The binder covers a patch of a STAS domain-containing protein from Pseudoalteromonas, formed by two helices and the loop that follows each. One helix offers a row of mostly hydrophobic side chains, the other is more polar, and the loops expose backbone groups for hydrogen bonding. Structures and outcomes here all come from computation rather than measurement.

The target sequence: MKFKAHGLWRVHIENTTIYVALKGGFNREGVIDFQSDIIKRVMSEPTPCDSAVLNLSEFEMGTPDSLEATKEYFEGVKQRGYKWVDYIGVNPIAQYNLKQLWQGAKTEICFYPDEQAYIDAKPEHIKPLTELSQIRFEHPH

The starting binder, a nanobody of 115 residues: QLQLVESGGGLVQAGGSMRLSCAASRNIAYFAVGWHRQAPGKQRELVAKIMYSTTIYADSVKGRFTISRDNTKNTVYLQMNSLKVEDTAVYYCAAFNFLERKTYWGQGTQVTVSS

The two are predicted to dock like this:
């Protein structure tokens, strides 16, 4: 049985870094649609992405089925060879869970409490995060 | 290391169909795999790419070509329909390993479309 997909995202790629913002709660179908869109965008770049910035400030935990889909998606993510991933707006419990998901990968992950703290620490990301903020949220199919 | 072997090329009349295969020597489930082509005197260009179940196509082949994969056989296919003379080229399979940041190429297979 297939349910209506839920969850919102927006994506901007600049150089070899993918910038993503998630919003709302995701179900399994929403995670799958998000994964497909990200993969399509990555495949369309002339140079493969090697880093990511994920703004999860507006993200809400989804259904139990979305957790299973997230784990399946995450195995693919670990195979993409990201050098580093920066997370924005992730609470301490979720930070612990993300660290567990990244176990075994060489990827360096870091956490920042909000976007202002992030751009204060890494001002080179001001422009691409401004671009991201101007993009309409994508809807699942 | 990864070896890619293309097959299925040959001579076909315009309007016809042909299916290319790219057999990989090991598991490529997490690779980005694609078909490229190079016509005489031209640069190699992307035709189609697949990663997991997600596909992209060059505008010139959209609606005519279909890329697909069978991970149980470590094989990627390119179904080419409504072939045109301008599709004449050597077709290469390419697989990109994200962890190594390395592209593996096959030897190529000739596709010749006659009018």
């Amino acid at each position: 049985m297939k349910f209506k997909a839920h969850g919102l995202w927006r994506v901007h790629i600049e150089n070899t870094t993918i910038y993503v913002a998630l919003k709302g709660g995701f179900n399994r179908e929403g995670v799958i649609d998000f994964q497909s869109d990200i993969i399509k965008r990555v495949m369309s770049e002339p140079t493969p992405c090697d880093s990511a910035v994920l703004n999860l400030s507006e993200f809400e935990m989804g259904t139990p089925d979305s957790l299973e889909a997230t784990k399946e998606y995450f195995e693919g993510v670990k195979q993409r060879g990201y050098k580093w991933v920066d997370y924005i707006g992730v609470n301490p419990i979720a930070q612990y869970n993300l660290k567990q998901l990244w176990q075994g990968a060489k990827t360096e992950i870091c956490f920042y409490p909000d976007e202002q703290a992030y751009i204060d620490a890494k001002p080179e990301h001001i422009k691409p995060l401004t671009e991201l903020s101007q993009i309409r949220f994508e809807h699942p199919h | 290391q990864l070896q890619l072997v293309e097959s299925g090329g040959g001579l076909v009349q315009a309007g016809g169909s042909m299916r290319l295969s790219c057999a990989a020597s090991r598991n490529i489930a997490y690779f980005a795999v694609g078909w490229h082509r190079q016509a005489p005197g031209k640069q190699r260009e992307l035709v189609a790419k697949i990663m997991y179940s997600t596909t992209i196509y060059a505008d010139s082949v959209k609606g005519r070509f279909t890329i697909s994969r069978d991970n149980t056989k470590n094989t990627v296919y390119l179904q080419m329909n409504s072939l045109k003379v301008e599709d004449t080229a050597v077709y290469y399979c390419a697989a990109f390993n994200f962890l190594e940041r390395k592209t593996y190429w096959g030897q190529g297979t000739q596709v010749t479309v006659s009018s």

Numbering runs sequentially along each chain and follows no antibody scheme. From the binder's CDR2, Lys49, Met51, Thr54 and Ile56 gather around target Met43 on the first helix, while Tyr52 spans the two helices. Tyr30 of CDR1 lies on the second helix. CDR3 reaches that helix and the loops through Phe96, Phe98, Leu99 and Arg101, which hydrogen-bonds to the target backbone at Pro48, Cys49, Arg80 and Gly81. Each step edits the best design so far, the baseline, and is judged against it.

The first edit is Y52F. Tyr52 rests against target Ile39 and Gly76 and hydrogen-bonds to the glycine's backbone. Swap in phenylalanine and the nanobody ends up a far weaker binder in the prediction. No reliable bound pose emerges. Since only the hydroxyl is gone, the position seems to need a polar tip.

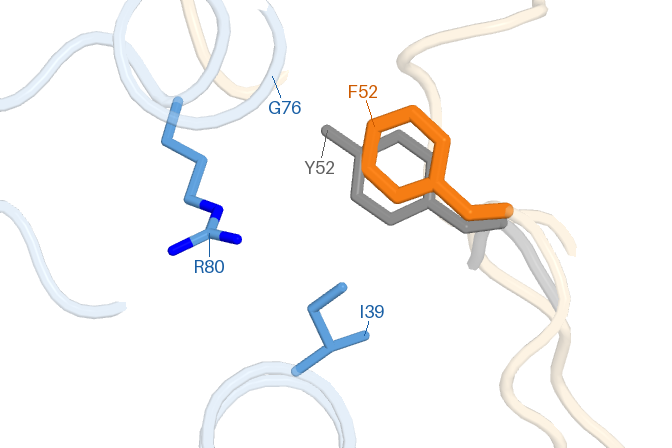
Y52F is shown with the old side chain in gray, the new one in orange, and target Ile39, Gly76 and Arg80 in blue. The close-ups each come from a single predicted structure, whose polar contacts are dashed; only those that persist from model to model count as bonds in the text.

Next, I50F enlarges a CDR2 residue that only grazes target Met43. For predicted binding, the edit is very harmful, and the complex cannot be modelled with confidence. So marginal a contact does not explain the loss, though the ring may disturb the nanobody's own packing beneath CDR2.

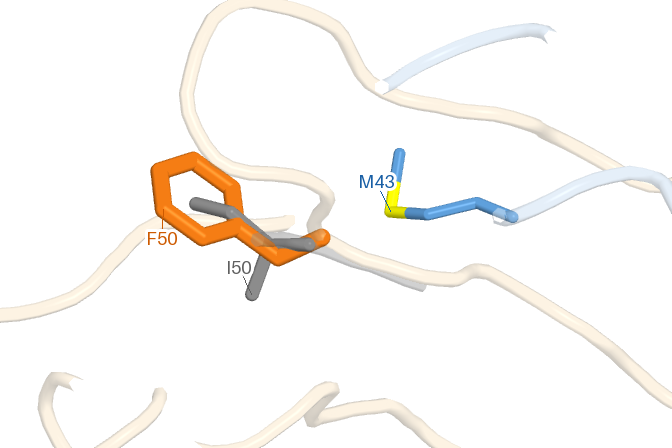
I50F is laid onto the baseline pose beside target Met43.

K49L and F96I come together. Lys49 lies against target Met43 and hydrogen-bonds to its backbone, and Phe96 rests on target Pro48. On this prediction, the pair would make binding much weaker, with no convincing placement on the target. Leucine cannot supply the lysine's hydrogen bond, and isoleucine has no flat face for the proline, so either could be responsible.

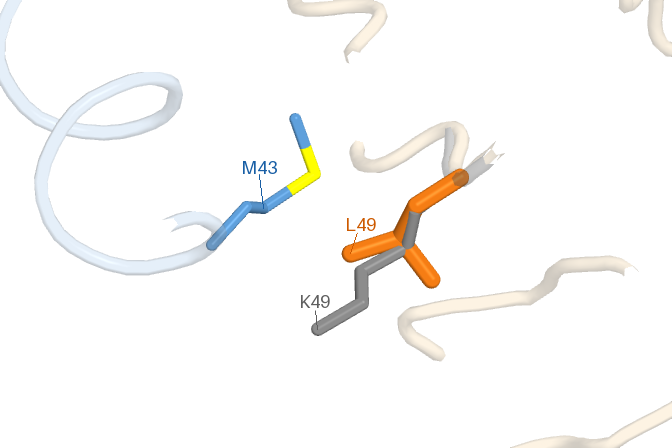
K49L is overlaid on the baseline pose next to target Met43.

L99Y replaces a CDR3 leucine that leans on target Gln79. The variant probably binds worse, going by the model. Tyr99 keeps that contact, touches target Gly81 and hydrogen-bonds to the backbone of target Lys78. However, binder Arg101 loses its bonds to the backbone of target Arg80 and Gly81, which likely costs more than the tyrosine adds.

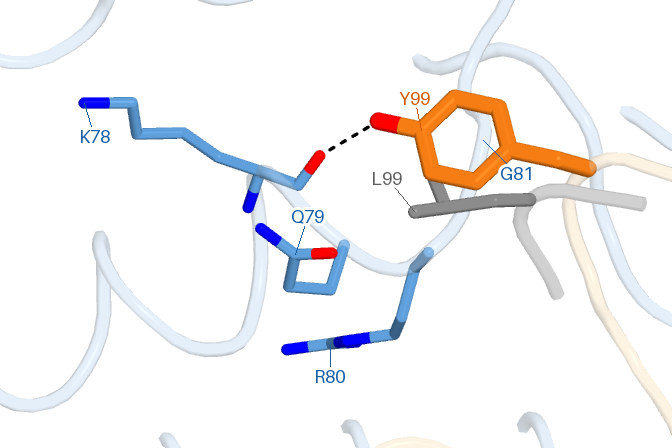
L99Y is shown with target Lys78, Gln79, Arg80 and Gly81.

K49F changes only the lysine that packs against and hydrogen-bonds to target Met43. Put phenylalanine there and the binder is predicted to end up far weaker. It has no dependable pose, so I can only infer that a hydrophobic ring is a poor substitute for a slender side chain ending in a hydrogen-bond donor. The starting design remains the baseline.

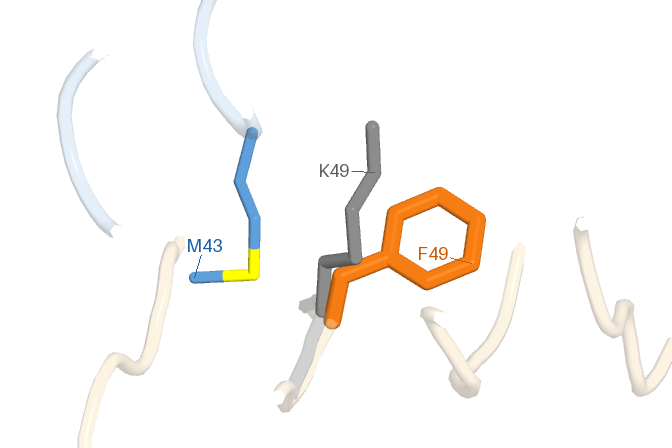
K49F is placed on the baseline pose alongside target Met43.

F98Y adds a hydroxyl to the CDR3 ring that sits against target Pro48 and Arg80. For binding to the target, the edit is computed to be beneficial, and it is carried forward. Tyr98 holds both contacts and also reaches target Val42. That fuller fit apparently outweighs the loss of the hydrogen bond from binder Arg101 to the backbone of target Pro48.

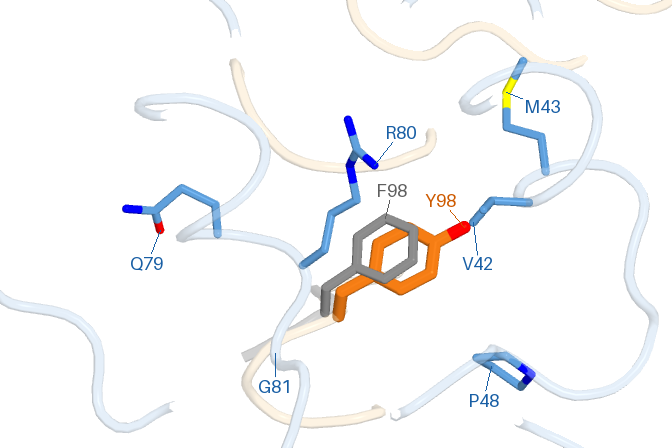
F98Y is shown among target Val42, Met43, Pro48 and Arg80.

Over in CDR1, Y30F takes the hydroxyl off a tyrosine lying on target Gly76 and Gln79. On this prediction, it would make binding no different to speak of, and the baseline keeps Tyr30. Phenylalanine covers the same residues, which suggests that the ring does the work here.

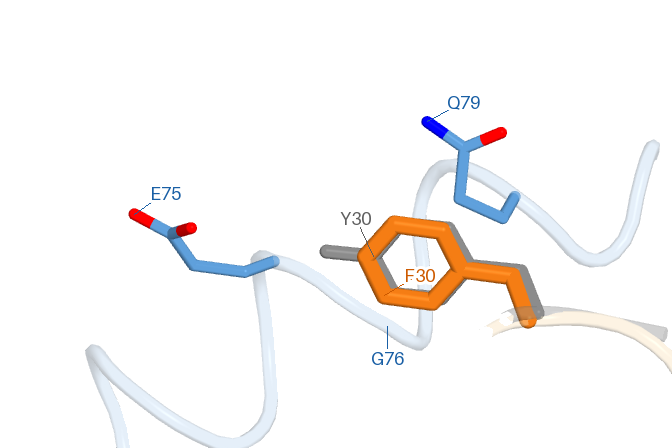
Y30F is shown against target Glu75, Gly76 and Gln79.

The next step pairs M51L with T54I. Met51 touches target Ile39 and Met43, while Thr54 contacts both of these and Lys40 and hydrogen-bonds to target Ser36. The variant is expected to bind about equally well, and it is not kept. Leu51 matches the methionine's contacts, and Ile54 matches the threonine's but meets Ser36 through packing alone. Added hydrophobic contact may roughly repay the lost bond.

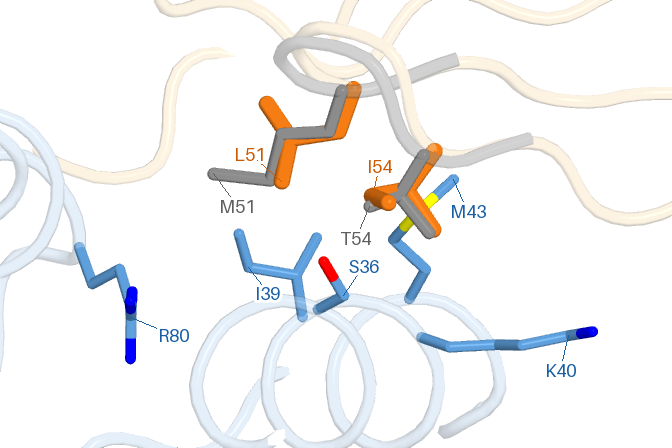
T54I and M51L are shown with target Ser36, Ile39, Lys40, Met43 and Arg80.

Y52E puts an acid in place of the tyrosine that touches target Ile39 and Gly76 and bonds to the latter's backbone. Swap it in and the modelled binder ends up stronger, becoming the new baseline. Glu52 gives up Gly76, stays against Ile39 and forms a salt bridge with target Arg80. Binder Arg101 meanwhile trades its bond to the Arg80 backbone for contact with target Pro48. Tyrosine and glutamate each find a polar partner, as phenylalanine cannot, and the charge pair seems the more valuable.

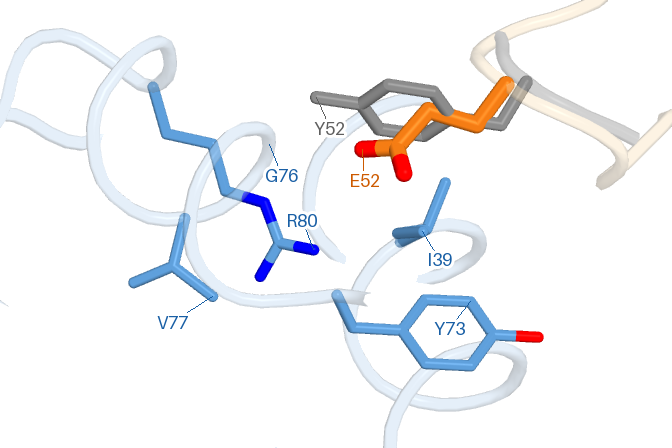
Y52E is shown with target Ile39, Tyr73, Gly76, Val77 and Arg80.

Next door, M51Y brings a ring to where methionine meets target Ile39 and Met43. For predicted binding, this is harmful. Tyr51 touches the same pair, but binder Thr54 loses its hydrogen bond to target Ser36. The stiffer, bulkier side chain may nudge CDR2 without gaining a partner.

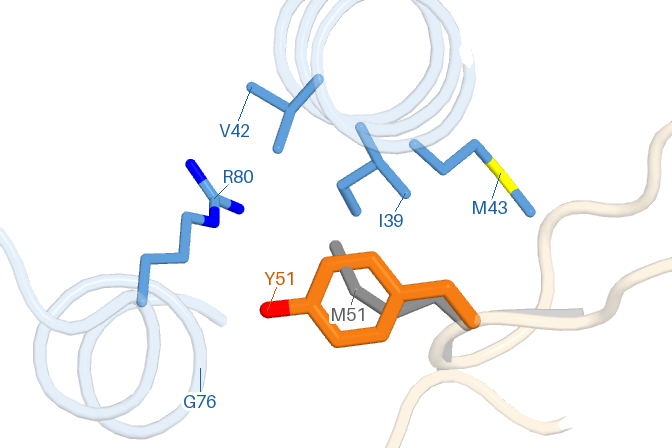
M51Y is shown amid target Ile39, Val42, Met43, Gly76 and Arg80.

Y30A is then combined with I50L. Tyr30 now covers target Glu75, Gly76 and Gln79, and Ile50 just brushes target Met43. By the calculation, these edits would make binding far weaker, and they leave no trustworthy pose. Removing the ring from the helix is a plausible cause, but position 50 has already appeared sensitive, and the effects cannot be separated.

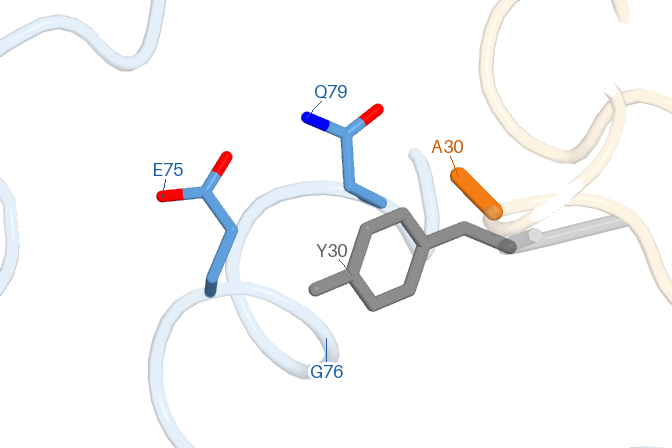
Y30A is laid onto the baseline pose by target Glu75, Gly76 and Gln79.

A32L extends a CDR1 alanine that scarcely reaches target Met43. The modelled variant probably binds about as well as the baseline, so alanine stays. Leu32 does settle against Met43, and binder Met51 picks up target Arg80. Against that, binder Thr54 loses its bond to target Ser36, and binder Arg101 its contact with target Pro48. The changes seem to cancel.

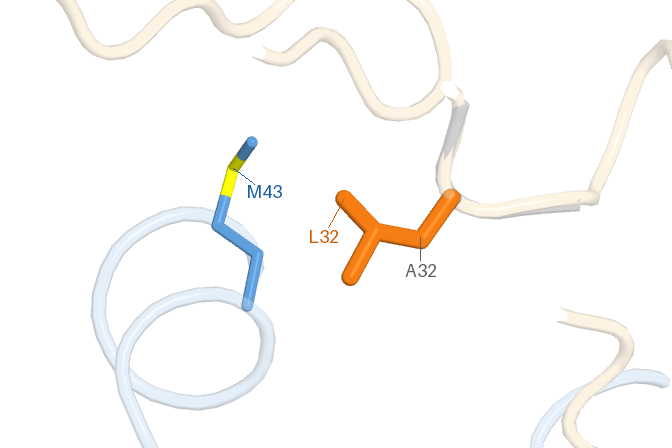
A32L is shown beside target Met43.

M51L returns, now with T54V. As before, Met51 touches target Ile39 and Met43, and Thr54 lies on those and Lys40 while bonding to target Ser36. Swap in both and the binder is predicted to end up stronger, so both join the baseline. Leu51 adds contact with target Arg80, and Val54 fits against Ser36, Ile39, Lys40 and Met43. Binder Arg101 regains its bond to the Arg80 backbone but stops packing against target Pro48. Valine has threonine's shape without the hydroxyl, which may suit this greasy helix face. Still, neither edit is isolated, and the earlier pairing with T54I lacked Glu52.

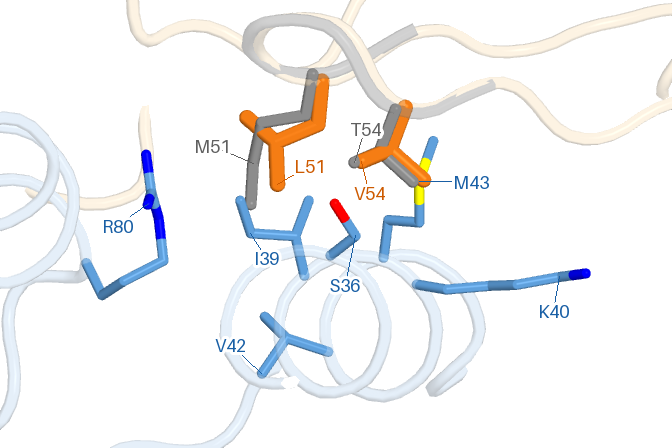
T54V and M51L are shown with target Ser36, Ile39, Lys40, Val42, Met43 and Arg80.

I56N and Y98V alter two loops at once. Ile56 lies over target Lys40 and Met43, and Tyr98 against target Val42, Pro48 and Arg80. For binding, the combination is predicted to be severely harmful, and no credible complex results. One edit makes a hydrophobic contact polar and the other removes a broad ring, so both could weaken the packing.

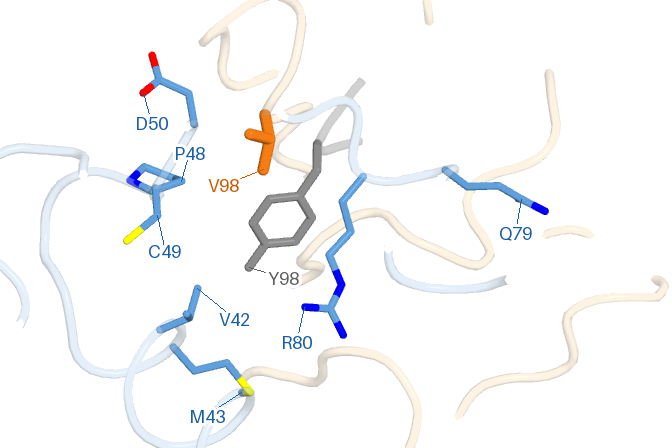
Y98V is shown with nearby target residues including Val42, Pro48 and Arg80.

V54D and I56P both fall in CDR2. Val54 and Ile56 share target Lys40 and Met43, and the valine also meets target Ser36 and Ile39. On this prediction, binding would be much weaker, with the pose left uncertain. Burying a charge on this face is likely costly, and proline could distort the binder's backbone, but their shares are unknown.

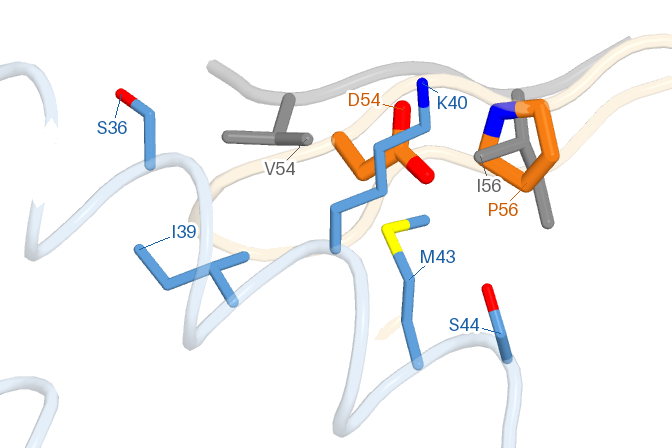
V54D and I56P are overlaid on the baseline pose with target Ser36, Ile39, Lys40, Met43 and Ser44.

Another step joins K49R to L51N. Lys49 holds target Met43 by packing and a backbone hydrogen bond, and Leu51 nestles among target Ile39, Met43 and Arg80. This variant is expected to bind far worse and cannot be placed reliably. Arginine keeps the charge but may not fit, while asparagine puts an amide into largely hydrophobic surroundings. Either might account for the drop.

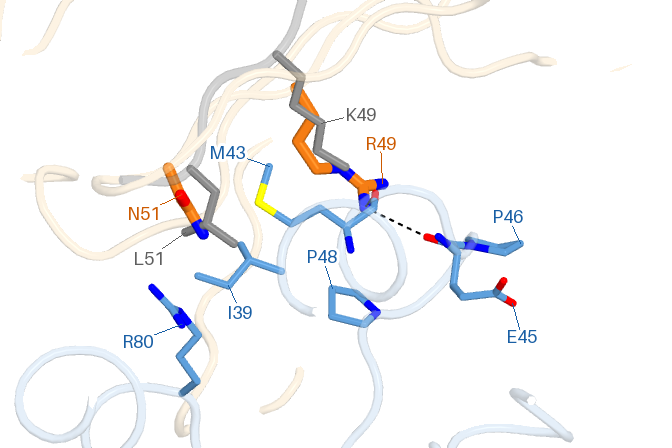
L51N and K49R are shown with target Ile39, Met43, Glu45, Pro46, Pro48 and Arg80.

V54L lengthens the valine that touches target Ser36, Ile39, Lys40 and Met43. With leucine swapped in, the binder ends up weaker in the model, and valine stays. Leu54 keeps the other contacts but loses Met43, and binder Glu52 comes away from target Ile39. Threonine, isoleucine and valine all branch at the beta carbon and all reach Met43, so that shape probably matters.

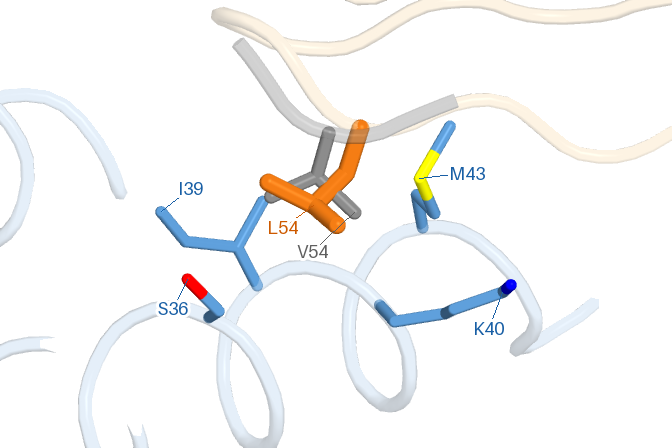
V54L is shown with target Ser36, Ile39, Lys40 and Met43.

The best design of the series carries M51L, Y52E, T54V and F98Y. Its interface is confidently modelled, and its predicted binding is far better than that of the start.

Its sequence: QLQLVESGGGLVQAGGSMRLSCAASRNIAYFAVGWHRQAPGKQRELVAKILESVTIYADSVKGRFTISRDNTKNTVYLQMNSLKVEDTAVYYCAAFNYLERKTYWGQGTQVTVSS

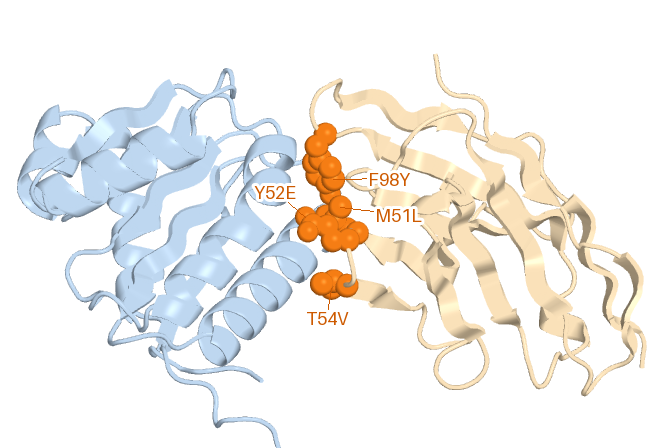
The whole final complex is shown with the target in pale blue, the binder in pale orange, and the side chains that differ from the start as orange spheres.

Taken together, the predictions favor compact hydrophobic side chains over target Ile39 and Met43, supplied by binder Leu51, Val54 and Ile56. Around these they favor well-placed polar groups: Lys49 bonding to the backbone of target Met43, Glu52 pairing with target Arg80, and Arg101 bonding to the backbone in and beside the target's loops, although Arg101 itself is never varied. Aromatic rings complete the interface, with tyrosine preferred to phenylalanine at binder position 98, either one serving at 30, and Phe96 resting on target Pro48.

The predictions argue against phenylalanine at binder positions 49, 50 and 52, tyrosine at 51 and 99, and leucine at 54. Less certainly, because the evidence comes from paired edits, they discourage removing the rings at 30, 96 and 98, or putting polar residues or proline into the hydrophobic cluster. Extra bulk seldom helps in these models, so any new contact should be weighed against the hydrogen bonds and packing its neighbors give up.